Researcher: The surface our nanobody covers is a largely hydrophobic stretch of β-strands, edged by a loop, on an auto-transporter adhesin head GIN domain-containing protein from unclassified Chloroflexota.

The target is: MNTRTRILSGWLGLSLLLGMWGPAAAAAGAGKITCDGNGTLVFTGNFVEMSLSSKAGAVVHTKPSKGTLTFSSSSGFVKYTSGDTTLYIGNGSATAKNVKGIKLTLTGAAAHLEASGIGRLAVRGVGACALTNGKTVTWKESKDTTVDVTTP

The starting nanobody is: QVQLQESGGGLVQAGGSLRLSCTASGRTFGIKVMGWFRQAPGKDREFVAAIHREIDFTDNAGSVKGRFTISRDNAKNTVYLQMNSLKPEDTAVYYCAANVRFIPNKPEAYDYWGQGTQVTVSS

Here is the predicted structure of the unmutated complex.
Amino acid sequence: MNTRTRILSGWLGLSLLLGMWGPAAAAAGAGKITCDGNGTLVFTGNFVEMSLSSKAGAVVHTKPSKGTLTFSSSSGFVKYTSGDTTLYIGNGSATAKNVKGIKLTLTGAAAHLEASGIGRLAVRGVGACALTNGKTVTWKESKDTTVDVTTP
Amino acid sequence: QVQLQESGGGLVQAGGSLRLSCTASGRTFGIKVMGWFRQAPGKDREFVAAIHREIDFTDNAGSVKGRFTISRDNAKNTVYLQMNSLKPEDTAVYYCAANVRFIPNKPEAYDYWGQGTQVTVSS
């Protein structure tokens, strides 16, 4: 089991966001997190930017109060909507900018999430997350591990 | 192999309520979705409602939206169908079903089926 290798290599965001965090930006702002694993991630909050992907999986999200998600898939997505909840099934990816008030669940094999924003992430399975402050969080199969995504 | 056992069917007057239950047993760890279908005499089997096991998504057929609510108790491997404001056209055999894919409303995606429970709604 290799919980750390993909996180470090997969830690990519927009270059503007990576270079913006420093002592002069001590006020409240978006945190940044990168996660890789087999299992389930649940995010509740706001995204400044987000990209995600998985294999043989699903993404379910509530209707955000602001913004939209853009989904792509090499094999095509099947989309279902029920009330304020949308489900996408497939092998693919999605991106978003400036999304507020969302609950998003990503599940599958080779699940990957890169996000900047303010919120809470819960993860379960085999994997790890890395934050911009150098902290890493190893997932557990037996219970959720919760991580706050915010400024250091 | 997965076995599905329905309960809670019966005879009820129009406007009444019933709660159906379906418990899954056997090799259930791979199940992604459980749902309900129904078949009235002389008609094709139709989708009623489905709920995902590990993600927060439910789907309901338009004909039952607002009247039927699907819910789950994962610790008991059980799903429930609360049926309110029942109408004579809801009369059917109700089948519990489960699938190992995330697809909620296509019967061909469902791998396991229960024996069915009769719901009869009288005028």

How do they meet?

Modeller: All structures and outcomes here are computed predictions, and none comes from an assay. Numbering is sequential along each chain, without an antibody scheme. In the binder's CDR2, Ile55 and Phe57 lie against the strands. In CDR3, Phe102 reaches the loop edge, while Pro104 and Asn105 meet target Tyr80.

Researcher: What does Ile55→Leu/Thr58→Val do in CDR2?

Modeller: It outperforms the start in silico and becomes the reference, the design that mutations build on and are judged against. Leu55 keeps isoleucine's contacts with target Val60 and Thr107 and adds Thr105. Val58 retains threonine's hydrogen bond to target Ser82, made through the backbone. The added packing may help, but neither mutation is isolated.

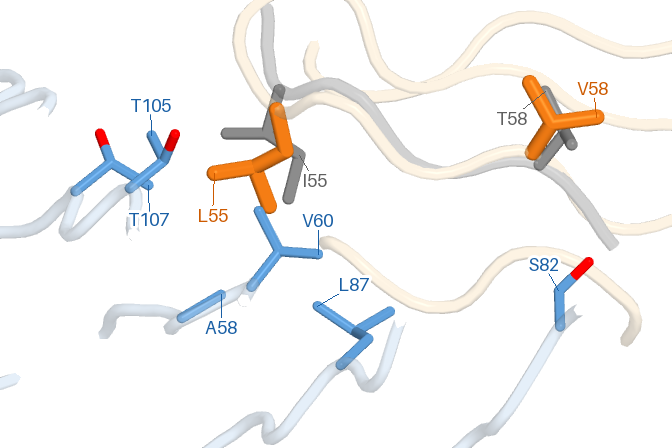
Ile55→Leu/Thr58→Val near target Val60, Ser82, Thr105 and Thr107, with old side chains gray, new ones orange and target residues blue. Each close-up shows one of several predicted models, with close polar atoms joined by dashes; the text counts only contacts that most of the models share.

Researcher: And Val58→His/Pro104→Leu?

Modeller: That pair is predicted to weaken binding. His58 keeps the backbone bond to target Ser82, Leu104 takes proline's place against target Tyr80, and binder Ile103 even gains contact with target Val78. The contacts don't explain the decline.

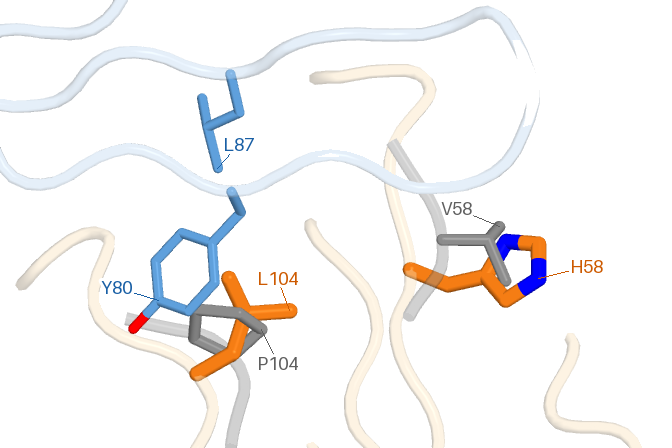
Val58→His/Pro104→Leu beside target Tyr80 and Leu87.

Researcher: How does Phe102→Ile/Ile103→Arg fare in CDR3?

Modeller: It underperforms badly in silico. In the reference, Phe102 covers target Gly57, Ala58, Ile89 and Thr107, while Ile103 grazes target Tyr80 and Ile89. The variant cannot be placed reliably. Losing a flat ring or bringing charge to a nonpolar patch could each be responsible.

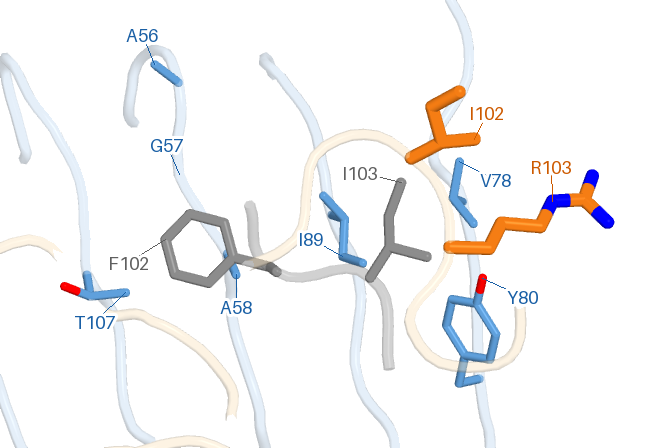
Phe102→Ile/Ile103→Arg laid onto the reference pose, near target Gly57, Ala58, Tyr80 and Ile89.

Researcher: What about Glu54→Arg/Phe57→Arg/Pro104→Arg?

Modeller: Predicted binding weakens sharply, with no dependable pose. Glu54 only brushes target Thr40 and Thr107, but Phe57 nestles among target Val60, Tyr80, Leu87 and their strand neighbours, and Pro104 rests on that same tyrosine. Long, charged arginines probably suit this packing poorly, though their effects cannot be separated.

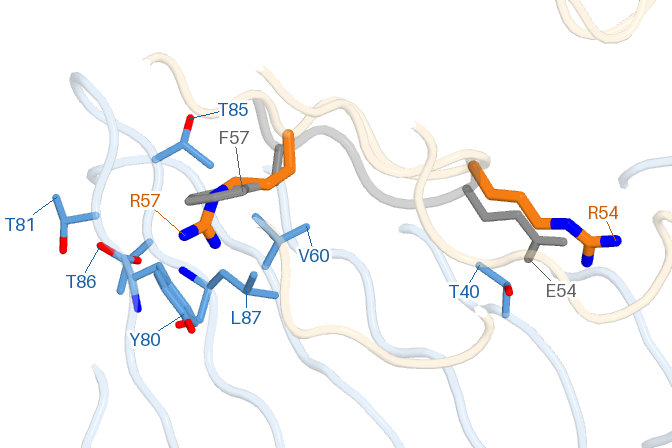
Glu54→Arg/Phe57→Arg laid onto the reference pose, near target Thr40, Val60, Tyr80 and Leu87.

Researcher: What happens with Phe102→Tyr alone?

Modeller: Predicted binding is essentially unchanged, so the reference keeps phenylalanine. Tyrosine covers the same target residues, Gly57, Ala58, Ile89 and Thr107. The ring seems to do the work, with the hydroxyl merely tolerated.

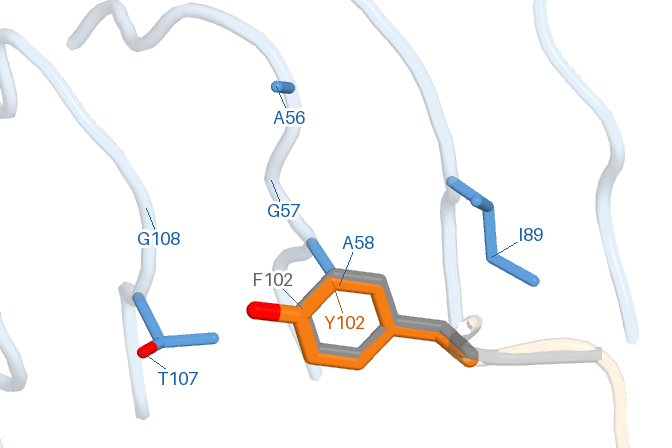
Phe102→Tyr beside target Gly57, Ala58, Ile89 and Thr107.

Researcher: And Phe57→Asn/Pro104→Val?

Modeller: This trial falls far below the reference in silico and yields no trustworthy placement. Small, polar asparagine is unlikely to replace the ring against target Val60 and Leu87, but the proline on target Tyr80 is gone too, so either loss may matter.

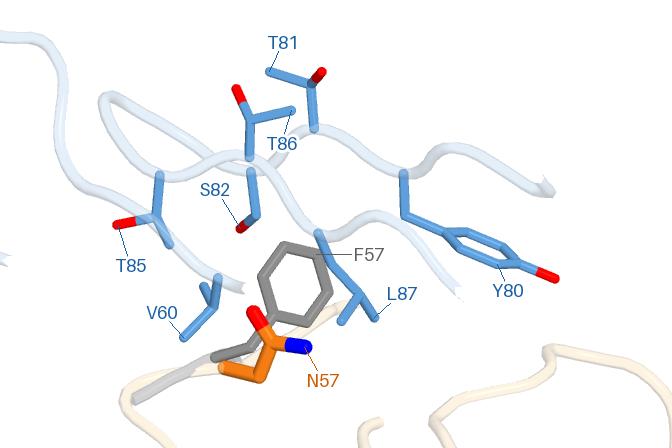
Phe57→Asn laid onto the reference pose, among target Val60, Tyr80 and Leu87.

Researcher: What comes of Glu54→Arg/Leu55→Phe/Asn105→Asp?

Modeller: Together they are predicted to weaken binding. Arg54 replaces a marginal contact with a positive charge near target Arg124, which may repel it. Phe55 adds target Ala58 and Leu87 to leucine's contacts, and Asp105 adds a hydrogen bond to the existing packing on target Tyr80. This trial alone cannot assign the cost.

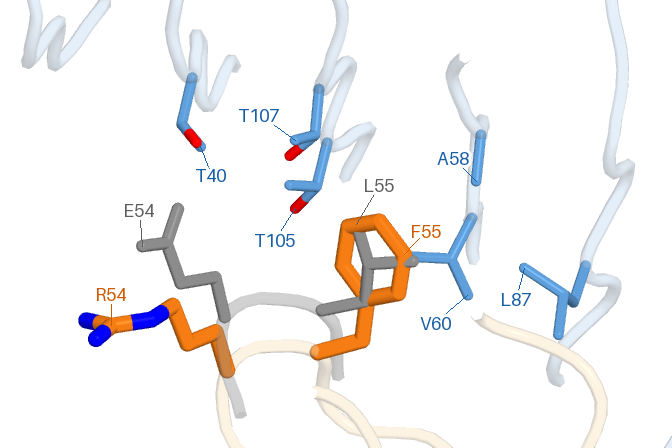
Glu54→Arg/Leu55→Phe near target Thr40, Ala58, Val60 and Leu87.

Researcher: And Leu55→Phe by itself?

Modeller: It also underperforms in silico. The ring again reaches target Ala58 and Leu87, but binder Phe57 loses contact with target Val60. The bulkier residue may gain its contacts by crowding a neighbour, and Leu55 stays.

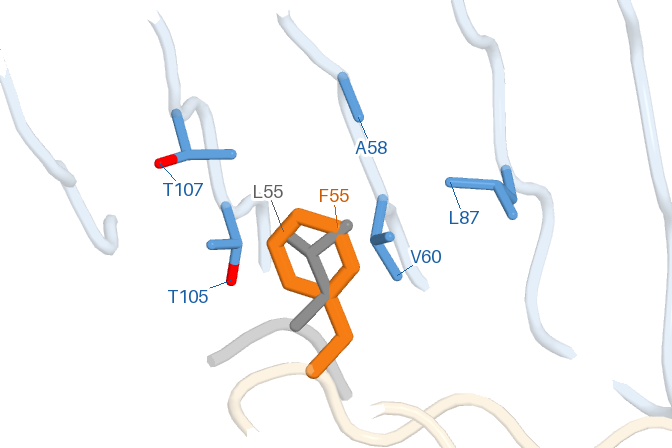
Leu55→Phe among target Ala58, Val60, Leu87, Thr105 and Thr107.

Researcher: How about His52→Gln/Phe102→Leu/Pro104→Leu?

Modeller: A large loss of binding is predicted, and the pose becomes uncertain. His52 in CDR2 only skims target Leu87, whereas Phe102 and Pro104 sit firmly against target Ile89 and Tyr80 respectively. Leucine may be a poor substitute for a flat ring at 102, as isoleucine may be, but neither appears alone.

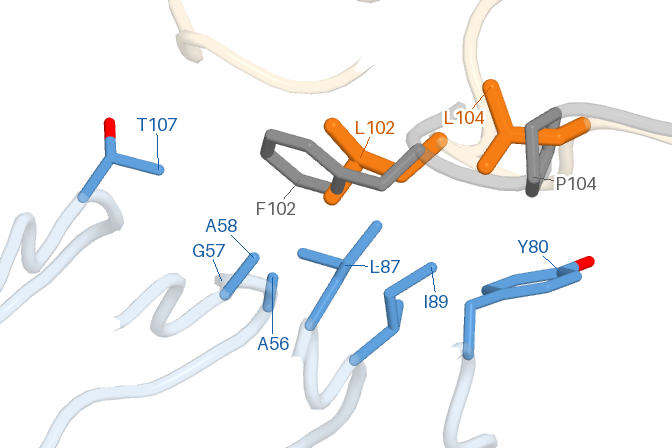
Phe102→Leu/Pro104→Leu near target Gly57, Ala58, Tyr80 and Ile89.

Researcher: What does Phe57→Leu do?

Modeller: This single mutation is predicted to weaken binding greatly. Phenylalanine spans target Val60, Tyr80, Thr81, Ser82, Thr85, Thr86 and Leu87, and with leucine no convincing complex emerges. Hydrophobicity alone appears insufficient, and the site probably needs the ring's size and shape.

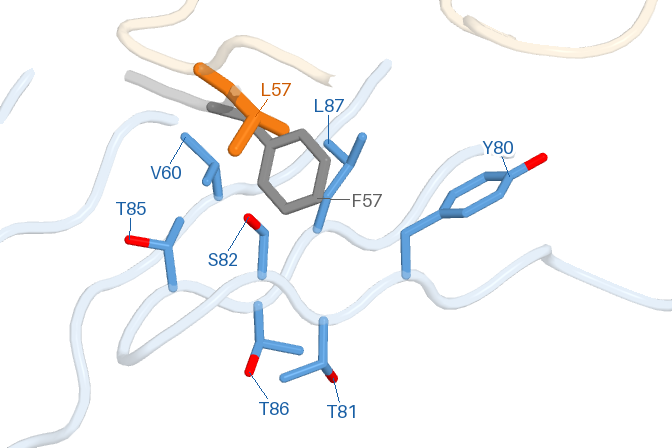
Phe57→Leu among target Val60, Tyr80, Ser82 and Leu87.

Researcher: And Asp59→Tyr, in CDR2?

Modeller: It is predicted to strengthen binding, and joins Leu55 and Val58 in the reference. Aspartate hardly reaches target Tyr80 and Ser82, whereas tyrosine settles against Tyr80. An aromatic side chain plausibly covers that target ring better than a short, charged one.

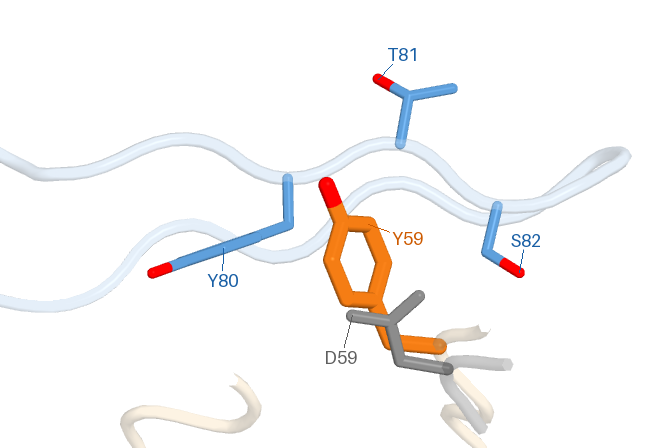
Asp59→Tyr beside target Tyr80, Thr81 and Ser82.

Researcher: What about Pro104→Thr?

Modeller: In silico it underperforms the new reference by a wide margin. Proline lies against target Tyr80, and the threonine variant has no reliable pose. Proline's nonpolar ring may both fit the tyrosine and hold CDR3 in shape. The earlier His58/Leu104 variant kept a pose, so nonpolar character may partly substitute.

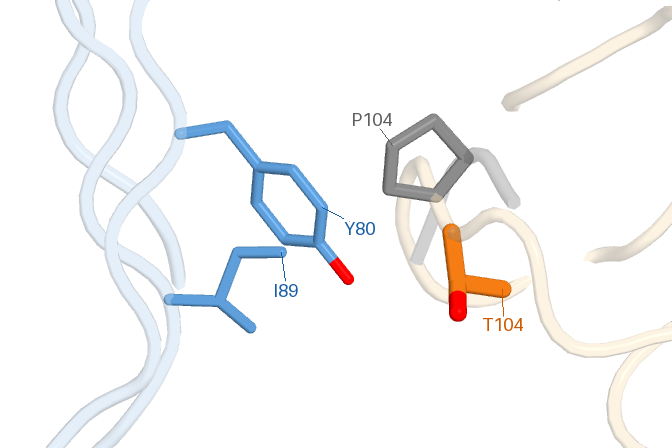
Pro104→Thr laid onto the reference pose, near target Tyr80 and Ile89.

Researcher: How does Glu54→Leu/Tyr59→Asp/Phe102→Tyr fare?

Modeller: Modelled binding drops steeply, leaving no credible placement. Restoring Asp59 gives up the ring against target Tyr80, yet earlier designs held a pose without it, and Tyr102 alone was neutral. Leu54, replacing a faint contact with target Thr40, or the combination may be responsible. The contacts don't settle it.

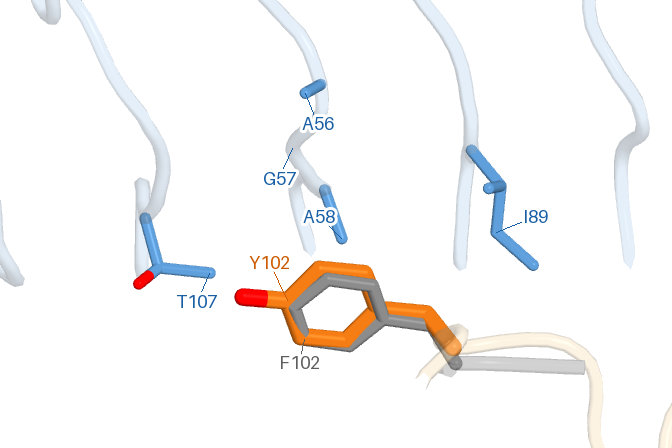
Phe102→Tyr near target Ala56, Gly57, Ala58 and Ile89.

Researcher: And Asp56→Glu/Phe57→Asp/Asn105→Gln?

Modeller: It underperforms heavily in silico, and its position on the target is unresolved. In the reference, Asp56 forms a salt bridge with target Lys103, and Asn105 both touches and hydrogen-bonds to target Tyr80. Both are lengthened here, but a carboxylate in Phe57's hydrophobic site is the likeliest problem, given the result with Leu57.

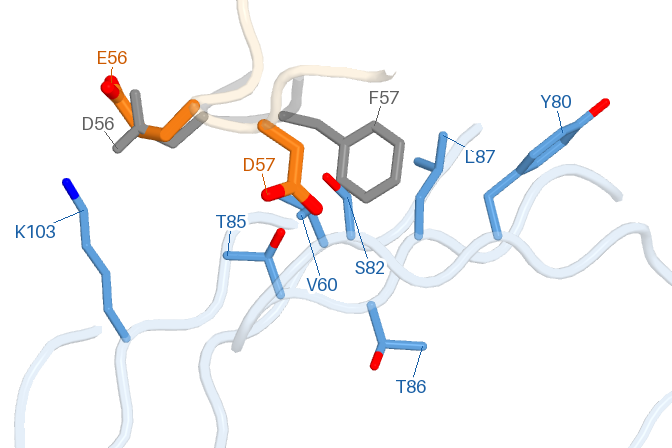
Asp56→Glu/Phe57→Asp laid onto the reference pose, near target Val60, Tyr80, Leu87 and Lys103.

Researcher: What does reversing a CDR2 charge with Asp56→Arg do?

Modeller: It comes out about level in silico, and Asp56 stays. The salt bridge to target Lys103 disappears, and arginine finds no lasting partner. That bridge apparently contributes little, as is common when water competes for surface charges.

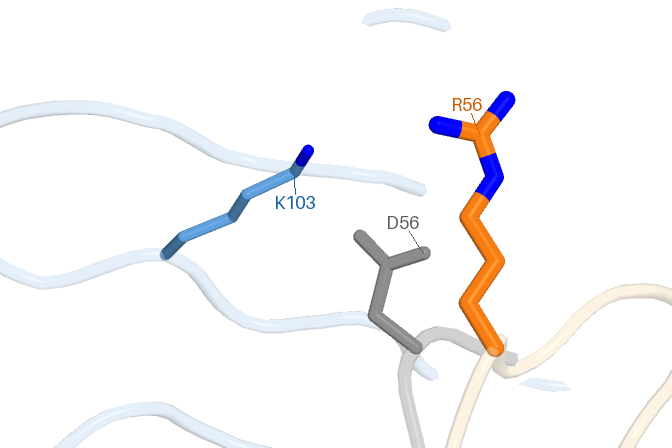
Asp56→Arg beside target Lys103.

Researcher: And Glu54→Asp/Asn105→Asp/Pro107→Glu?

Modeller: The combination is predicted to strengthen binding and becomes the reference. Asp54 grazes target Thr105 as well as Thr40, Asp105 keeps asparagine's packing and hydrogen bond with target Tyr80, and binder position 107 has no persistent contact before or after. Added negative charge or altered loop behaviour might help, but these contacts don't explain the gain.

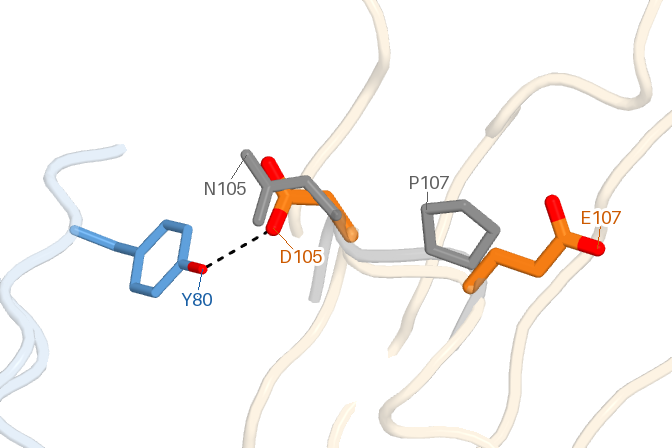
Asn105→Asp/Pro107→Glu with target Tyr80.

Researcher: Which design is best overall?

Modeller: The one carrying Glu54→Asp/Ile55→Leu/Thr58→Val/Asp59→Tyr/Asn105→Asp/Pro107→Glu. It far outperforms the start in silico, with moderate confidence in its predicted interface.

Its sequence is: QVQLQESGGGLVQAGGSLRLSCTASGRTFGIKVMGWFRQAPGKDREFVAAIHRDLDFVYNAGSVKGRFTISRDNAKNTVYLQMNSLKPEDTAVYYCAANVRFIPDKEEAYDYWGQGTQVTVSS

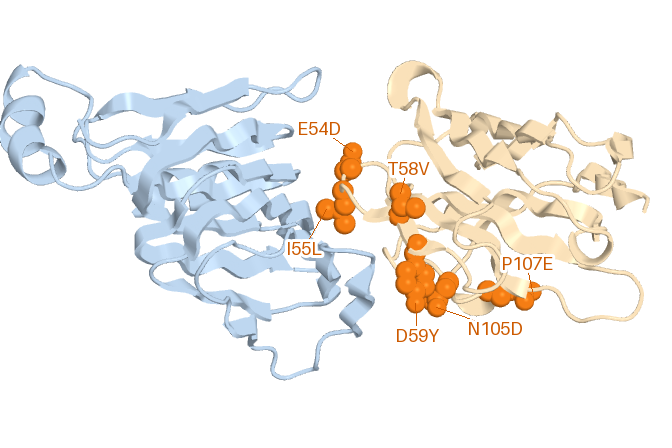
The whole final complex, with the target pale blue, the binder pale orange and side chains that differ from the start as orange spheres.

Researcher: So what does this target want from a binder?

Modeller: The predictions favor well-fitted rings and nonpolar packing. In CDR2, that means Phe57 among target Val60, Tyr80 and Leu87, a medium-sized aliphatic residue such as Leu55 beside it, and a backbone hydrogen bond from position 58 to target Ser82. In CDR3, phenylalanine or tyrosine suits position 102, over target Gly57, Ala58 and Ile89, while Ile103 lies against target Val78 and Ile89. Target Tyr80 is best surrounded by binder Tyr59, Pro104 and a hydrogen-bonding residue at 105.

They disfavor smaller or charged replacements for Phe57, phenylalanine at 55 and threonine at 104. Aliphatic residues at 102 and arginine at 54 look risky too, though only from combined mutations. The salt bridge from Asp56 appears dispensable, and the acidic substitutions at 54, 105 and 107 are favored only as a set.